# Minibinder mutations against a Vibrio tetratricopeptide repeat protein

Target sequence: MKLLKTLLASVALTMGVLSTPVVAKDSPQLSDKTFKVVNKVQELIATEKYSDAIERLNKALGKTSKKYDRAVLLQQMGFLYSMRDDYVKASKYFAEALSLDALPVPVAQQVRYSLAQLYLAEEQFKKSVKTMEKWFAVAETTKEKPQAHAYITLASAYVQMEDYRKAIAPTKKSNCNDEESK

Starting binder: MSKALMKVQMVLVSAYYQRPNASPREVLERLIRILGTDPADMADIIREYLAENPDDTPFTRLARRVLAEAEREL

Backbone model:
């Protein structure tokens, strides 16, 4: 009985982590029109019909003023241009989506992380650092624990700027085992 | 990330905020349709996505649940 209770508690803890709700109950709702546009656009992007997707996105952006709907449509633009390897346009649209301050926090964090990576690829290292610093500030408020890859991204941006002193802390945190020595 | 993994991420993020009641099975079915593939191949693609995205996020947690659904069909 004690062993079974211990096993069940271990399974429940593991299942609790794995069964964390994917979708928050209080997530905002897209308008019906925007929802249909986004579903269609995702199918077009997946089949590489980028011109049709851009046309539909631009038309929808011209017709809605709701910040949530606009932020989601702009996120889809950023994703589209990422698929096309147009990093300059991808980062522009992701930054615009974030500026509306309307995306749910987990989505905004995913977009912000992608944006920081795009800024690195564009050699806009200061913007990448600023973006990752915002990412860490938000992560501190959410109980989501930063992983090694987030610290590596920040450290990489500092290394690319040749600001090796500022790279020390995030490099050490990505390893977990190193002591601050500089 | 490869284009296939970028499509996986697009669907996972969308399930989070556009389809709040979507089950992991419904997400799997959408992934299979969008990528034009089968459950065994989809399981391999999701494993690759998780290897390239080690962070513990709502999206990687969903990916693990979707992977479990894909493996159940094997």
């Amino acid at each position: 009985m004690k062993l079974l209770k211990t096993l069940l508690a271990s399974v429940a803890l593991t299942m609790g982590v794995l069964s964390t709700p994917v979708v928050a109950k209080d997530s905002p709702q897209l308008s019906d029109k925007t929802f249909k546009v986004v579903n269609k656009v995702q199918e077009l992007i997946a089949t590489e019909k980028y011109s049709d997707a851009i046309e539909r996105l631009n038309k929808a952006l011209g017709k809605t003023s709701k910040k949530y709907d606009r932020a989601v449509l702009l996120q889809q633009m950023g994703f589209l241009y990422s698929m096309r390897d147009d990093y300059v346009k991808a980062s522009k649209y992701f930054a615009e989506a974030l500026s509306l301050d309307a995306l749910p926090v987990p989505v905004a964090q995913q977009v912000r992380y992608s944006l920081a990576q795009l800024y690195l690829a564009e050699e806009q290292f200061k913007k990448s650092v600023k973006t990752m610093e915002k990412w860490f500030a938000v992560a501190e408020t959410t109980k989501e624990k930063p992983q090694a890859h987030a610290y590596i991204t920040l450290a990489s941006a500092y290394v690319q700027m040749e600001d090796y002193r500022k790279a020390i802390a995030p490099t050490k945190k990505s390893n977990c085992n190193d002591e601050e020595s500089k | 990330m490869s284009k296939a993994l970028m499509k996986v991420q697009m669907v996972l993020v969308s399930a989070y905020y556009q389809r709040p009641n979507a089950s992991p099975r419904e997400v799997l079915e959408r992934l299979i349709r969008i990528l034009g593939t089968d459950p065994a191949d989809m399981a391999d693609i999701i494993r690759e996505y998780l290897a390239e995205n080690p962070d513990d996020t709502p999206f990687t947690r969903l990916a693990r649940r979707v992977l479990a659904e894909a493996e159940r069909e094997l």

All structures and binding changes here are computational predictions, not lab measurements.

## K3->Q/K7->E

Judged against the starting binder, K3->Q/K7->E confers greatly diminished predicted binding. In the binder's first helix, K3 forms a salt bridge with target D85, and K3 and K7 hydrogen-bond to the backbone of target M83 and A46, respectively. The mutant has no reliable pose. Trading two positive charges for a negative one may disfavor this patch, but the mutations' effects cannot be separated.

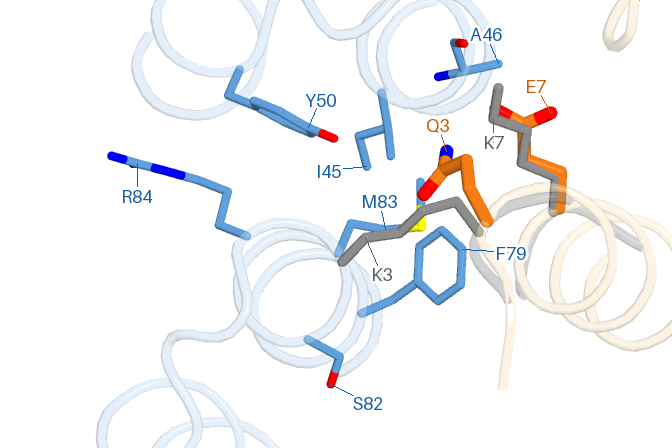
K3->Q/K7->E laid onto the parent's pose near target A46 and M83, with old side chains gray, new ones orange and target residues blue. Each close-up shows one of several predicted models, with close polar atoms joined by dashes; the description keeps to bonds found in a majority of the models.

## Q18->L

With Q18->L, the binder is predicted to hold the target more firmly. At the end of helix 1, Q18 rests against target L30 and F35, whereas leucine meets F35 and V38. The pose shifts, bringing binder D55 against target H149. A nonpolar side chain probably suits this greasy patch better than an amide. This mutant becomes the parent sequence.

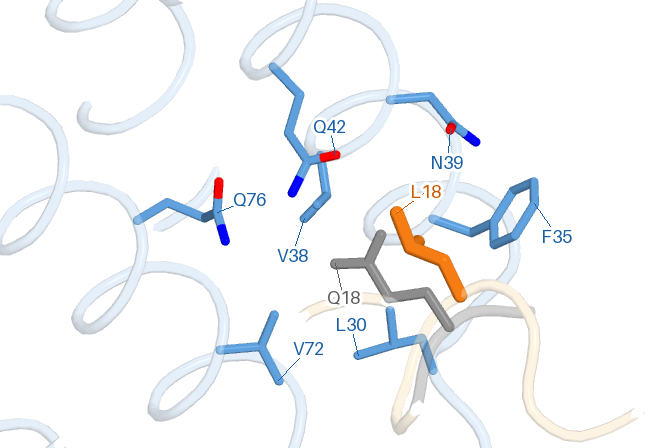
Q18->L with target L30, F35 and V38.

## Y17->W/F59->Y

The modelled complex with Y17->W/F59->Y is likely far looser than with the parent sequence. Binder Y17 lies among target L30, V72 and V107 and hydrogen-bonds to Q75 and Q76, while F59, in helix 4, touches target P106 and Q110. No dependable pose emerges. Both replacements are larger, so crowding at either site is plausible.

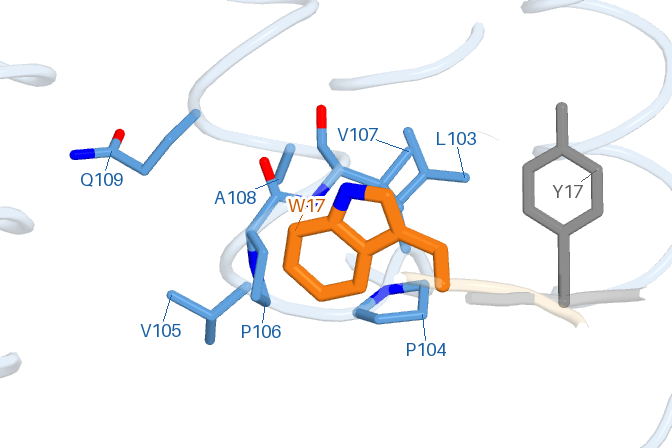
Y17->W laid onto the parent's pose beside target P104, P106 and V107.

## P20->K/N21->R

Against the parent sequence, the P20->K/N21->R mutant loses on predicted affinity. In the loop after helix 1, P20 sits against target V23 and shares a backbone hydrogen bond with it. Lysine finds no lasting partner, and position 21 only grazes the target in either form. Binder R19 gains a salt bridge with target D32, but Y17 loses its bond to target Q76 and L18 leaves target V38. A more flexible loop may unsettle the neighboring helix.

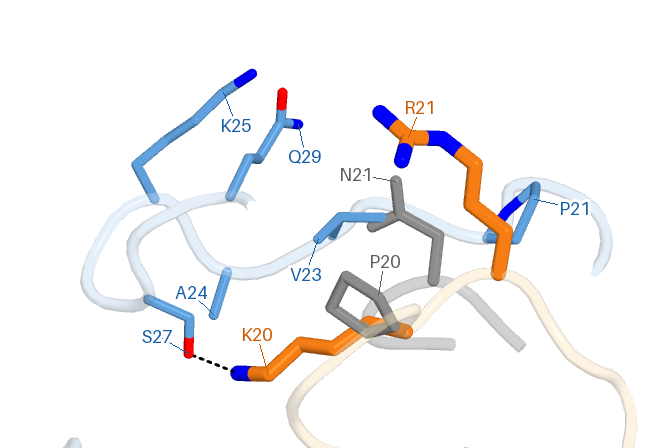
P20->K/N21->R near target P21 and V23.

## Y16->K/D55->F

Y16->K/D55->F is predicted to be severely detrimental to binding. Y16, in helix 1, covers target V23, P106 and V107, none of which lysine holds. In a binder loop, D55 touches target Q147 and H149, whereas phenylalanine meets E144. The pose shifts, and despite new contacts elsewhere, binder Y17 loses target V72 and Q75. Lysine probably suits the nonpolar patch poorly, though D55->F may share responsibility.

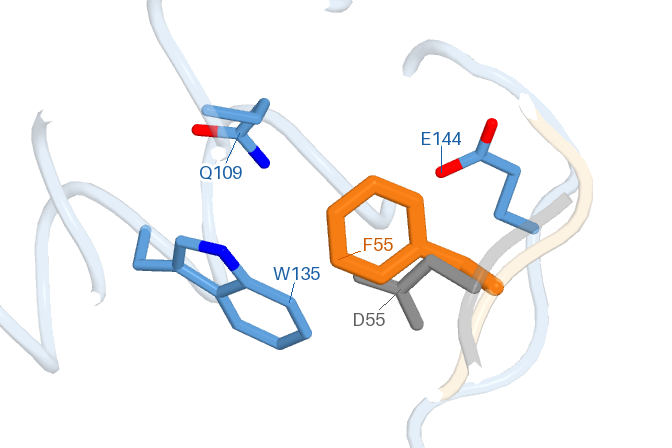
D55->F near target Q109, W135 and E144, with the old binder laid onto the new pose.

## F59->W

F59->W weakens predicted binding. Phenylalanine rests on target P106 and Q110, but tryptophan only brushes these and V107. Neighboring binder P58 also loses target P106, although binder I34 gains target A46. The larger ring seems to keep helix 4 from seating closely.

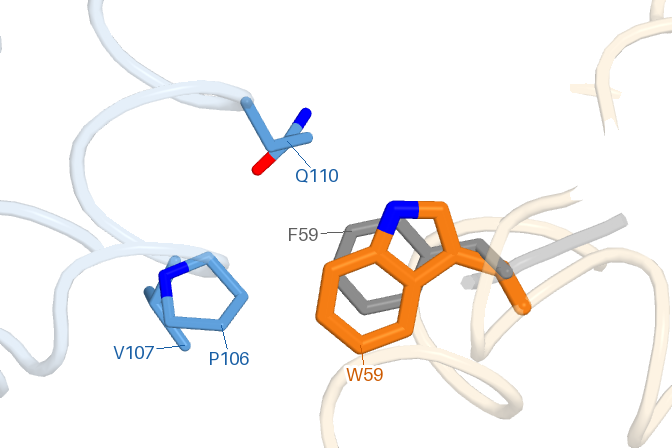
F59->W with target P106, V107 and Q110.

## M10->R/R61->F

Relative to the parent sequence, M10->R/R61->F confers sharply reduced predicted binding. M10, in the middle of helix 1, lies against target Q42 and F79, and R61, in helix 4, forms a salt bridge with target E144. The mutant cannot be placed with confidence. Burying a charge beside F79, removing the salt bridge, or both could explain this.

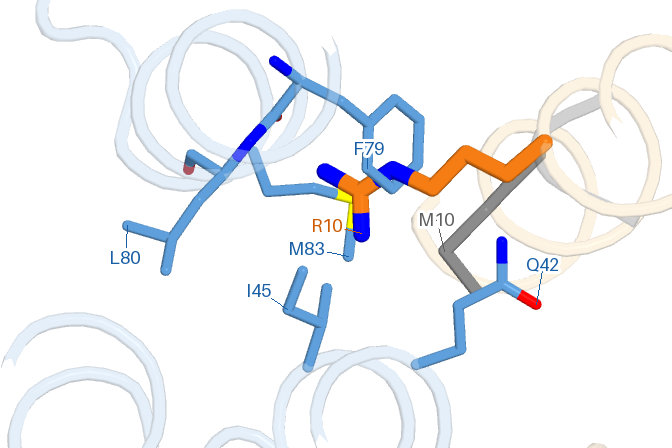
M10->R laid onto the parent's pose near target Q42, I45 and F79.

## M6->E

With M6->E, the binder is expected to hold the target far less firmly. M6, in helix 1, nestles against target F79, S82 and M83, and this mutation alone leaves no credible pose. A carboxylate probably pays heavily for shedding water on such a nonpolar surface.

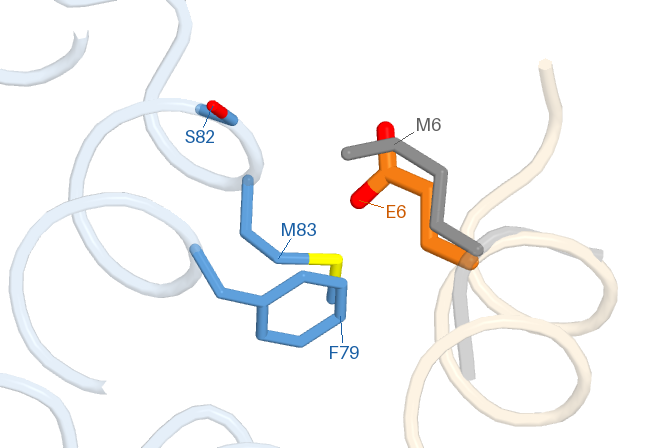
M6->E laid onto the parent's pose beside target F79, S82 and M83.

## Y16->H/R19->Y

The modelled complex with Y16->H/R19->Y is likely about as tight as the parent's. Histidine keeps tyrosine's contacts with target P106 and V107, though not V23. In the loop, R19 only skims target V22 and N39, and tyrosine makes no stable contact. A smaller ring appears adequate at position 16, unless the mutations offset each other. The parent sequence is kept.

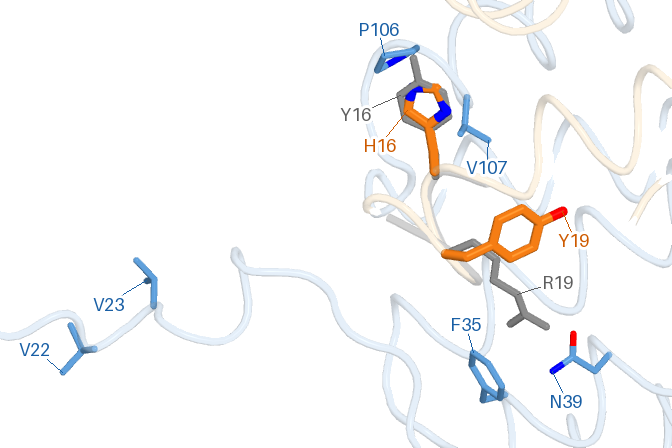
Y16->H/R19->Y near target V23, N39, P106 and V107.

## P20->E

The P20->E mutant falls behind the parent sequence on predicted affinity. Glutamate gives up proline's packing and backbone bond with target V23 and only grazes target F35. The pose shifts and, as with P20->K/N21->R, binder R19 pairs with target D32 while binder L18 leaves target V38. Similar results with opposite charges suggest that the loss of proline's shape matters more than charge.

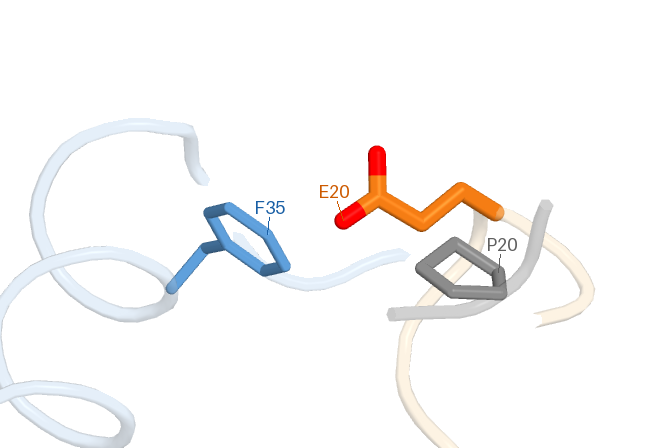
P20->E beside target F35, with the old binder laid onto the new pose.

## R72->Y

R72->Y is predicted to be roughly neutral for binding. Near the end of helix 4, R72 scarcely reaches target L18, and tyrosine has no consistent partner. The position seems too peripheral to matter, and the mutation is not kept.

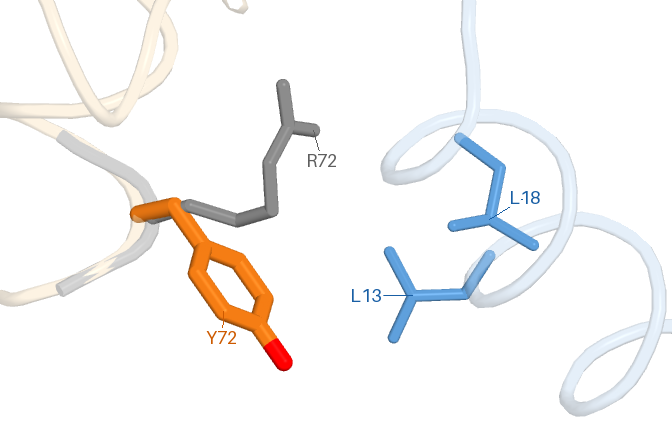
R72->Y near target L13 and L18.

## Y17->F/I46->L

Y17->F/I46->L strengthens predicted binding. Without the hydroxyl, binder residue 17 gives up its hydrogen bonds to target Q75 and Q76, but it keeps L30, V72 and V107 and now packs against V38 and Q75. Binder M10 also gains target I45. Position 46, in helix 3, has no lasting target contact before or after. Better nonpolar packing by F17 is a plausible cause, but an indirect effect of L46 cannot be excluded. Both mutations enter the parent sequence.

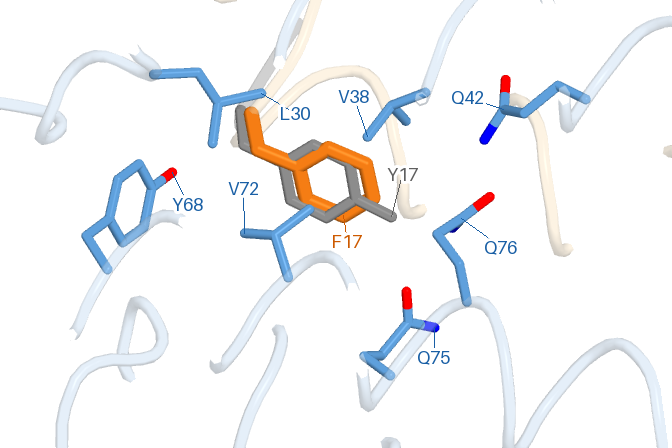
Y17->F among target L30, V38, V72, Q75 and Q76.

## A15->V

Judged against the parent sequence, A15->V confers improved predicted binding. The contacts do not explain this. In helix 1, alanine barely reaches target V22 and V23, and valine has no regular partner. Binder F17 even loses target L30, and P20 loses its backbone bond to target V23. This mutant becomes the parent sequence.

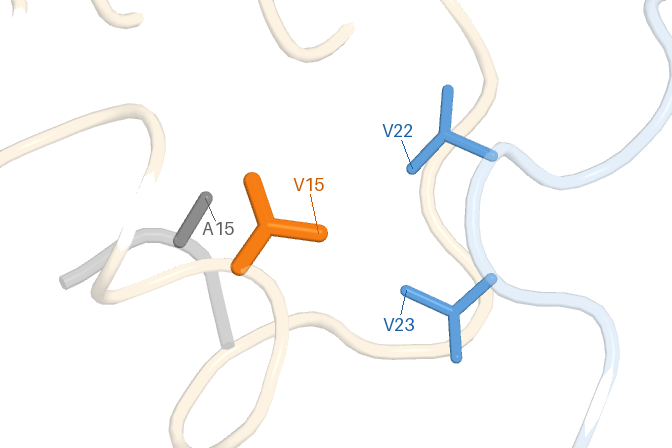
A15->V near target V22 and V23.

## K7->R

With K7->R, the binder is predicted to hold the target about as firmly. Arginine preserves lysine's hydrogen bond to the backbone of target A46 and its packing against A46 and M83, and adds a salt bridge with target E48. Competition from water may cancel the benefit of that pairing. The parent sequence stays.

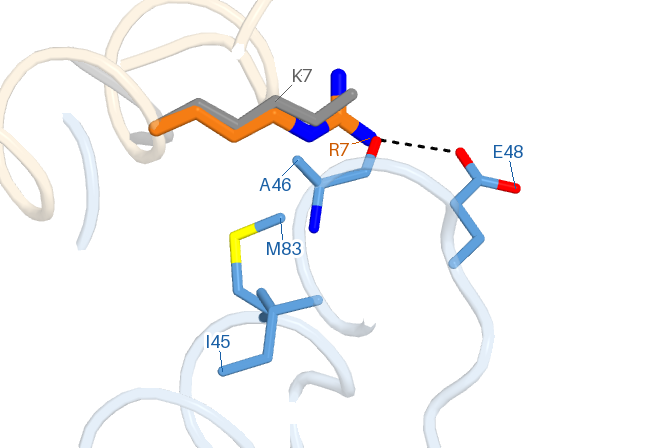
K7->R with target A46, E48 and M83.

## K7->I/R65->W

The modelled complex with K7->I/R65->W is likely no different in strength from the parent's. Isoleucine still touches target A46 and M83 but cannot make lysine's hydrogen bond. In helix 4, R65 grazes target T20, whereas tryptophan settles against target P21. The pose shifts, and binder I34 loses target E43. Packing may matter more than charge at position 7, or W65 may compensate. Neither mutation is kept.

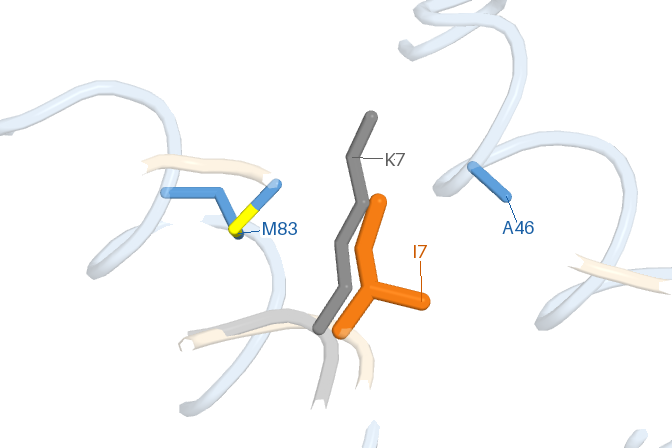
K7->I with target A46 and M83.

## K3->E/R65->A

Against the parent sequence, K3->E/R65->A loses on predicted affinity. K3 by now only packs against target M83. Glutamate keeps that contact and hydrogen-bonds to target Y50, but brings its negative charge close to target E48. Alanine drops R65's faint contact with target T20. Repulsion from E48 is the likelier cause, although K3->E is not tested alone. The parent sequence is unchanged.

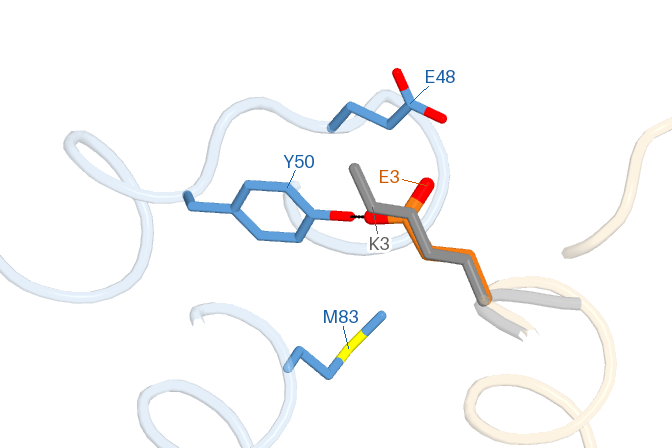
K3->E with target E48, Y50 and M83.

## What the target wants from a binder

The best design carries A15->V/Y17->F/Q18->L/I46->L. It is predicted to bind far better than the starting binder, with a confidently modelled interface.

Final binder: MSKALMKVQMVLVSVYFLRPNASPREVLERLIRILGTDPADMADILREYLAENPDDTPFTRLARRVLAEAEREL

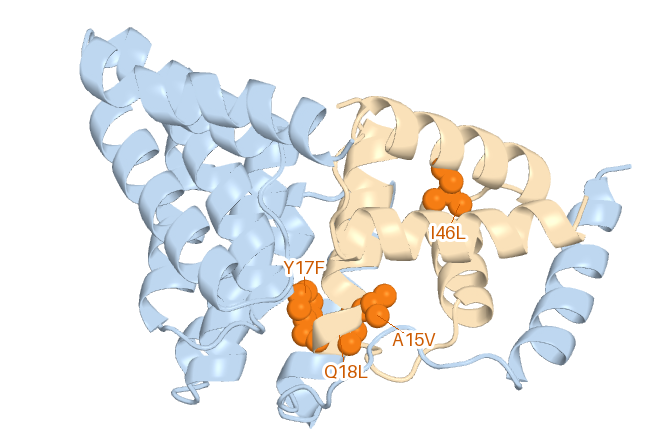
The final complex, with the target pale blue, the binder pale orange and side chains that differ from the start as orange spheres.

The predictions favor a largely nonpolar face on helix 1. Binder M6 and M10 cover the patch around target F79, F17 fits among target V38, V72 and V107, and L18 meets target F35 and V38. A ring at position 16 and phenylalanine at 59 flank target P106, and proline at 20 rests on target V23. Valine is favored at 15 for unclear reasons, and L46 is supported only together with F17.

Polar contacts accompany this core: binder S14 and R30 hydrogen-bond to target Q42, and D55 to target H149, though none is tested alone. Position 7 accepts lysine, arginine or, alongside W65, isoleucine, and position 72 appears indifferent.

The predictions argue against glutamate at 6, tryptophan at 59 and replacing P20 with a charged residue. Less certainly, because these come from paired mutations, they disfavor positive charge at 10 or 16, a bulkier ring at 17, and acidic side chains at 3 or 7 near target E48.